Mutations in a minibinder against a bacterial antitoxin

The target was the antitoxin component of a bacterial toxin-antitoxin system, or possibly one domain of it.

Target sequence: MNINKAVDKFYESKKLAEIADSPVSALQGLSEGDADLLQKAFNVKTVRDLASLKYVKWAQSIVALADTEQ

Starting binder sequence: SNKEEAHELFEEIAKVRLKIKDDDDGDDEEEEEEFEELADEVIEEAEEFAEKNPEFKSVVKAAKSMKGQSPRVRLGLLLGGVILILLKNQ

A model of the two together, with the target as the first chain:
Amino acid sequence: MNINKAVDKFYESKKLAEIADSPVSALQGLSEGDADLLQKAFNVKTVRDLASLKYVKWAQSIVALADTEQ
Amino acid sequence: SNKEEAHELFEEIAKVRLKIKDDDDGDDEEEEEEFEELADEVIEEAEEFAEKNPEFKSVVKAAKSMKGQSPRVRLGLLLGGVILILLKNQ
């Protein structure tokens, strides 16, 4: 294992984990108002919560399947 | 703009879904009928937006096919689709 590679991957993983624990408003495209509604409607606070939201996963799956029906 | 329309649709769907959640008075049959009508209205608005956003069209079709399911679930699916649009249109 290249030790420099291992350190770089650890550094990237740490930064991504910090983003995942950030409020959803840290993502471009979601306003503070959107984030407030997400918290109230689904108890979604962080990027991690949003990525785990079943309705988002369902929508992604539907789109993926629709793309294969050509 | 498409981004502004997506935000407006998101807010509308979320507010309607929250209204359903806040009604705990116990007349479930009458409540269900009122919220089915609200969900249908929101879905019709979502169809207009879907004409501009083909991938969202598939989500709207799924929500329409779920007529007879809980309005809360159908609106949840629509919210999931609009969230994807908002994140894509950065």

All structures and outcomes here were computed predictions, not laboratory measurements.

The first mutant combined the binder mutations H7Y and G76F. H7, in helix 1, hydrogen-bonded to target D34, and G76, in helix 4, grazed target F42 and Y55. The pair was predicted to be severely damaging, so the starting design remained the parent. No reliable complex emerged, possibly because a ring at position 76 had no room.

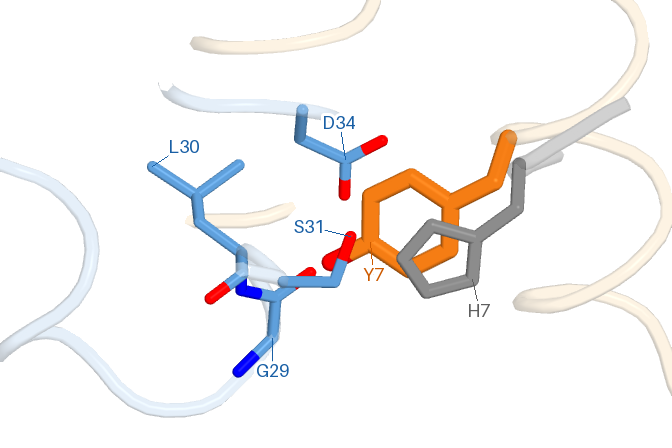
H7Y near target G29, L30, S31 and D34, with the old side chain gray, the new one orange and target residues blue. Throughout, dashed lines are the polar contacts of just the one model drawn; some don't hold up in repeat predictions, and the text doesn't count them.

H7M replaced the same histidine and came with A62Y in helix 3, where alanine lightly touched target I62. The mutant underperformed in silico and was dropped. M7 packed against target G29 and L30, and Y62 against target I62. These gains apparently did not offset losing the hydrogen bond and other packing on target L37 and L30.

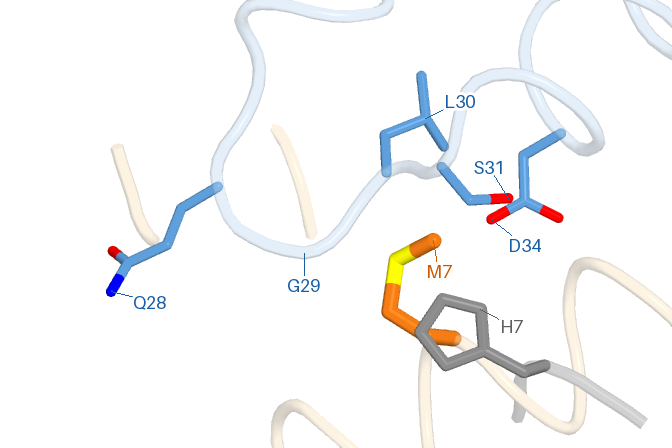
H7M near target Q28, G29, L30, S31 and D34.

E55I altered a helix 3 glutamate resting on target V63, and G81L a helix 4 glycine skimming target A59. The modelled interaction became much weaker, and neither was kept. The binder could not be placed confidently; leucine may have been too large for the glycine's site.

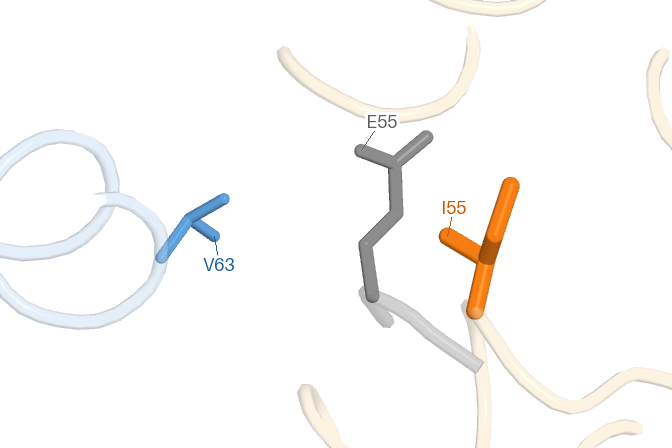
E55I beside target V63.

R17Y replaced a helix 1 arginine that packed on target F42 and hydrogen-bonded to target Y55 and the A41 backbone. It was predicted to improve binding, and this mutant became the parent. Y17 lost those hydrogen bonds but lay against target A41 and F42, while binder K21 gained a hydrogen bond to the target K40 backbone. An aromatic ring probably suited this nonpolar patch better than a charged group.

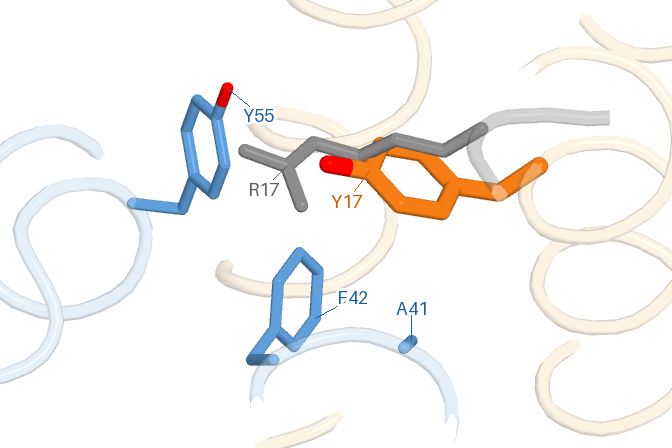
R17Y among target A41, F42 and Y55.

L18E was paired with Q90N. L18, in helix 1, rested on target K40 and A41, and the terminal Q90 packed against and hydrogen-bonded to target Q28. The predicted effect was negative, and the parent was retained. E18 touched only target K40, N90 had no stable partner, and binder K21 lost its hydrogen bond. Glutamate may have covered this surface less well than leucine.

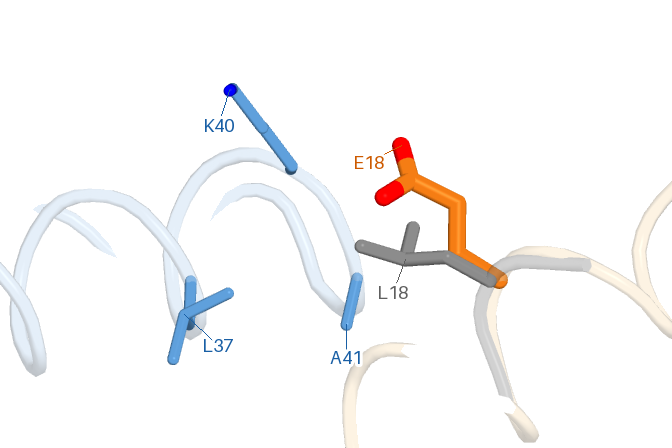
L18E near target L37, K40 and A41.

L18F changed the same leucine, alongside S58V in helix 3, where serine brushed target I62 and A66. This mutant underperformed heavily in silico and was discarded. It gave no dependable structure to show which added bulk, if either, was at fault.

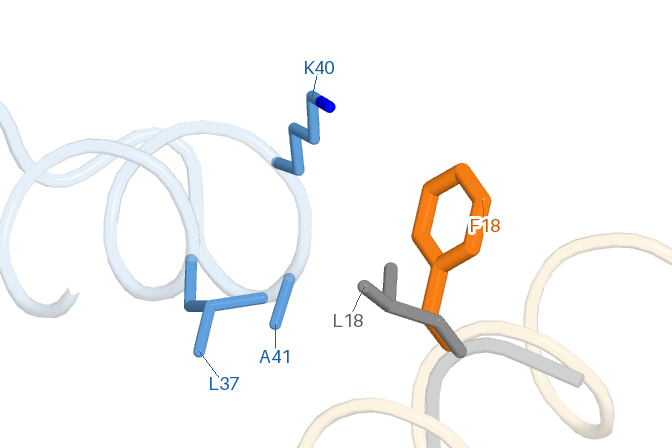
L18F near target L37, K40 and A41.

Y17V removed the ring lying on target A41 and F42, while G76I enlarged the glycine next to target F42 and Y55. Together they were predicted to impair binding greatly and were not adopted. The bound arrangement was uncertain, but lost aromatic packing and crowding were both plausible causes.

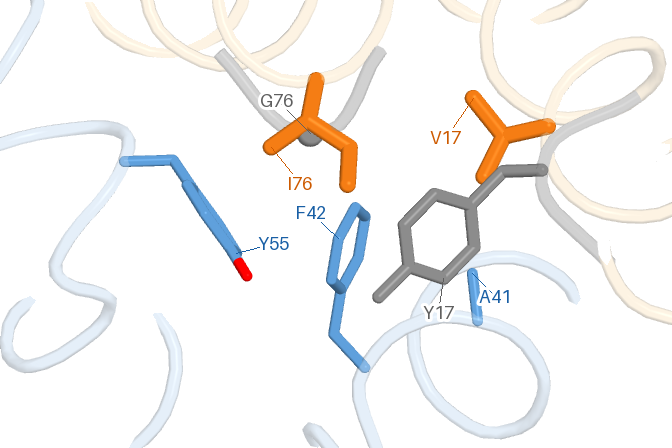
G76I and Y17V with target A41, F42 and Y55.

K21R and V73D came next. K21, in helix 1, hydrogen-bonded to the target K40 backbone, and V73, in helix 4, leaned on target W58. The mutant outperformed the parent in silico and replaced it. R21 hydrogen-bonded to the backbones of target K40 and A41. D73 formed a salt bridge with target K54, hydrogen-bonded to target Y55 and packed against that ring and target W58. Binder Y17 also reached target Y55, and binder E11 no longer sat near the like charge of target D34. Better polar pairing probably helped, although neither mutation was tested alone.

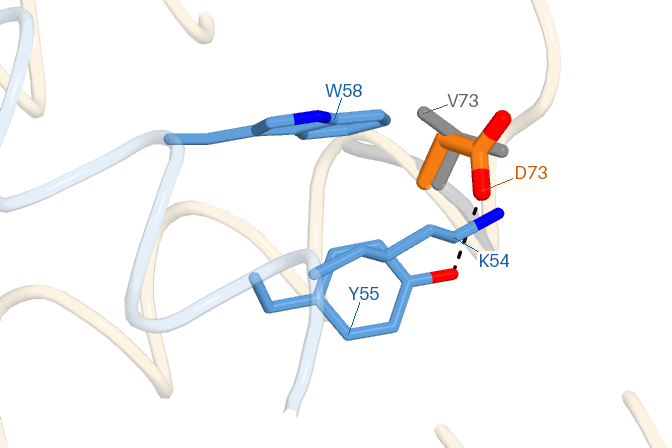
V73D with target K54, Y55 and W58.

G76A added a methyl group where glycine just touched target Y55. The predicted effect was strongly negative, so glycine stayed. A76 packed on target F42 and Y55, but binder Y17 lost its packing on target Y55, and D73 lost its salt bridge and its contact with target W58. Even a methyl group seemed to wedge the surfaces apart, consistent with the larger replacements here.

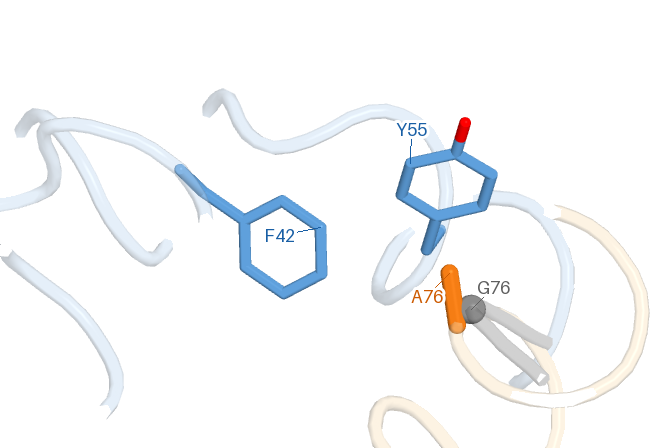
G76A beside target F42 and Y55.

R72W and G76M changed helix 4 residues that each made marginal contact with target Y55. The modelled interaction weakened sharply, leaving the parent in place. No trustworthy complex was obtained. Crowding at position 76 could again have sufficed, so the effect of W72 remained unknown.

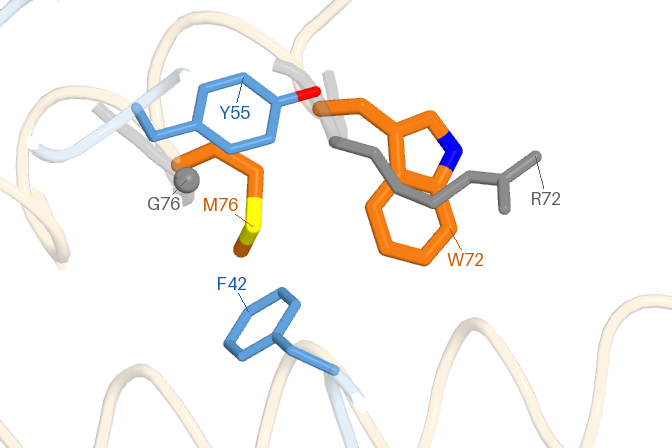
G76M and R72W near target F42 and Y55.

H7R replaced the histidine bonded to target D34, and L77F a helix 4 leucine nestled against target W58, A59 and I62. The combination was predicted to be highly damaging and was set aside. The binder had no well-defined placement. Phenylalanine may have fitted the leucine's site poorly, but arginine could also have contributed.

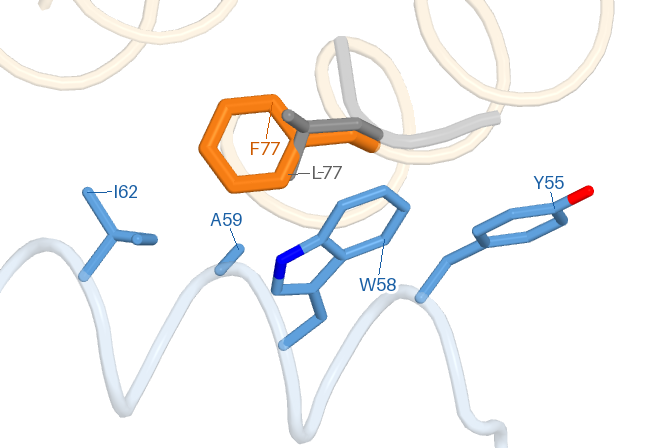
L77F among target Y55, W58, A59 and I62.

L18I reshaped the side chain on target K40 and A41, while L79A shortened a helix 4 leucine touching target F42. The pair was predicted to be advantageous and was carried forward. Both positions kept their partners. Binder Y17 gained a hydrogen bond to target Y55, and binder I83 shifted from target V56 to L38. The helices may have settled more comfortably, though neither mutation could be credited individually.

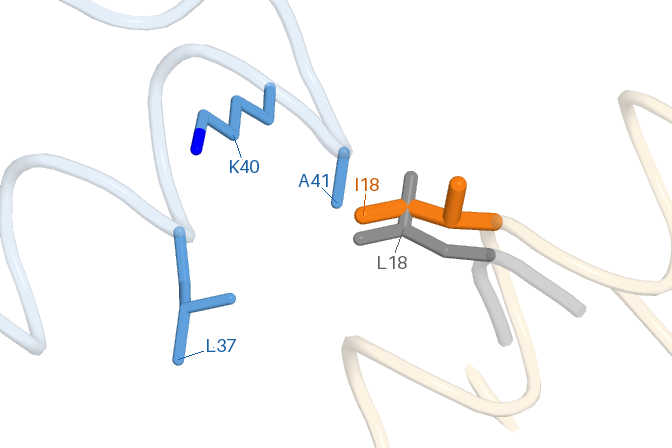
L18I near target L37, K40 and A41.

Q69E and Q90N altered loop residues that lacked stable target contacts in this parent. The predicted effect was roughly neutral, and neither was kept. The new residues also made no lasting contact, which probably explained the result.

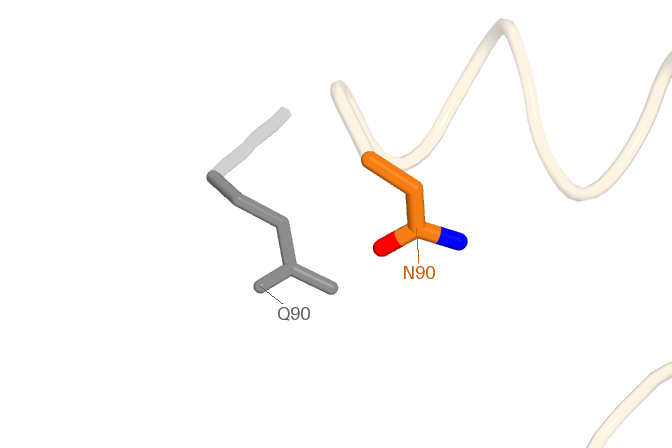
Q90N, with the parent overlaid on the mutant.

G80A, at a helix 4 glycine grazing target Y55, V56 and A59, was combined with Q90N at the free terminus. The mutant was predicted to impair binding and was dropped. A80 packed on target Y55 and V56, and N90 on target Q28 and G29. Binder I83 and L84 gained contacts, while L86 lost target L30. The added methyl group may have displaced the helix despite the extra packing.

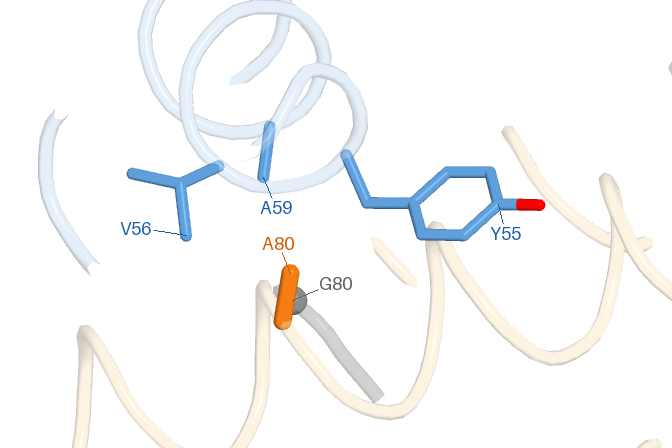
G80A with target Y55, V56 and A59.

Q90N was also paired with E32L in helix 2; neither original residue steadily engaged the target. The modelled interaction was essentially unchanged, and the parent stood. L32 found no partner, and packing of N90 on target Q28 and G29 brought no evident benefit.

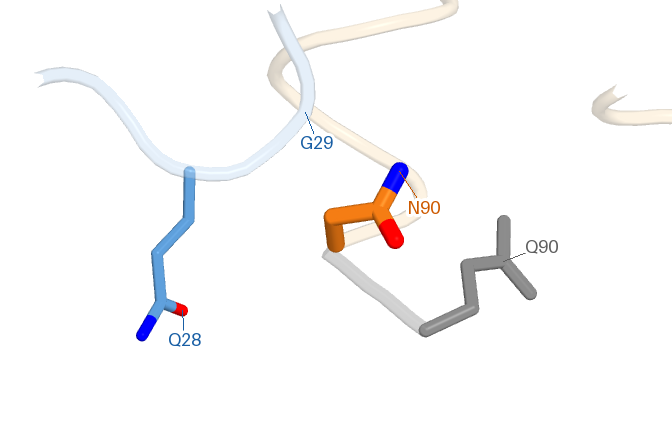
Q90N near target Q28 and G29, with the parent overlaid on the mutant.

V82L enlarged a helix 4 valine with no persistent target contact. It was predicted to be tolerated, without a gain, and was not retained. Leucine likewise stayed out of the interface, the likely reason it mattered little.

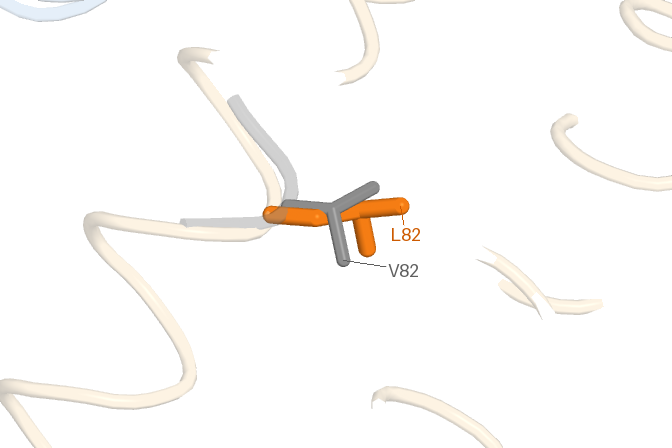
The binder mutation V82L.

Q90N alone shortened the unengaged terminal glutamine. The mutant performed about as well as the parent in silico and was not adopted. N90 touched target Q28, apparently to little effect. This suggested that G80A, and less certainly L18E in an older parent, had caused the losses when paired with it.

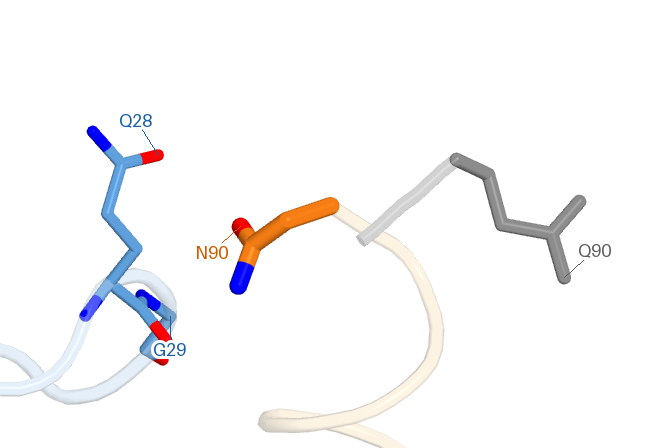
Q90N near target Q28 and G29.

The best design carried R17Y, L18I, K21R, V73D and L79A. It far outperformed the starting design in silico, and its interface was predicted with confidence.

Final binder sequence: SNKEEAHELFEEIAKVYIKIRDDDDGDDEEEEEEFEELADEVIEEAEEFAEKNPEFKSVVKAAKSMKGQSPRDRLGLLAGGVILILLKNQ

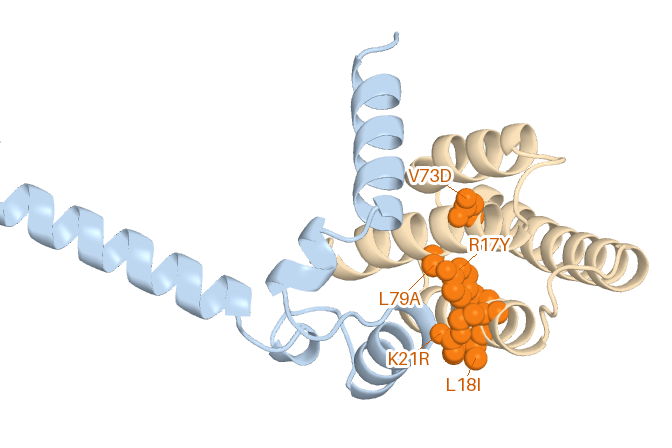
The final complex, with the target pale blue, the binder pale orange and side chains that differ from the start as orange spheres.

Overall, the predictions favored a largely nonpolar interface carried by binder helices 1 and 4. On helix 1, they favored tyrosine at 17 against target A41, F42 and Y55, and an aliphatic residue at 18. Arginine at 21, bonded to the target backbone, and aspartate at 73, paired with target K54 and Y55, were favored together, as were I18 and a small A79. The best design also kept H7 bonded to target D34, F10 and A14 on target L37, and a hydrophobic stripe of L77, I83, L84, L86 and L87 running from target W58 to L27 and L30, although none of these was tested individually.

The clearest thing to avoid was a side chain at binder position 76, where even alanine was predicted to be very damaging. Glycine also appeared preferable at 80 and 81, on evidence from paired mutations only. Similarly limited evidence argued against glutamate or phenylalanine at 18, phenylalanine at 77 and replacement of H7. The substitutions tried at 32, 69, 82 and 90 offered no predicted gain.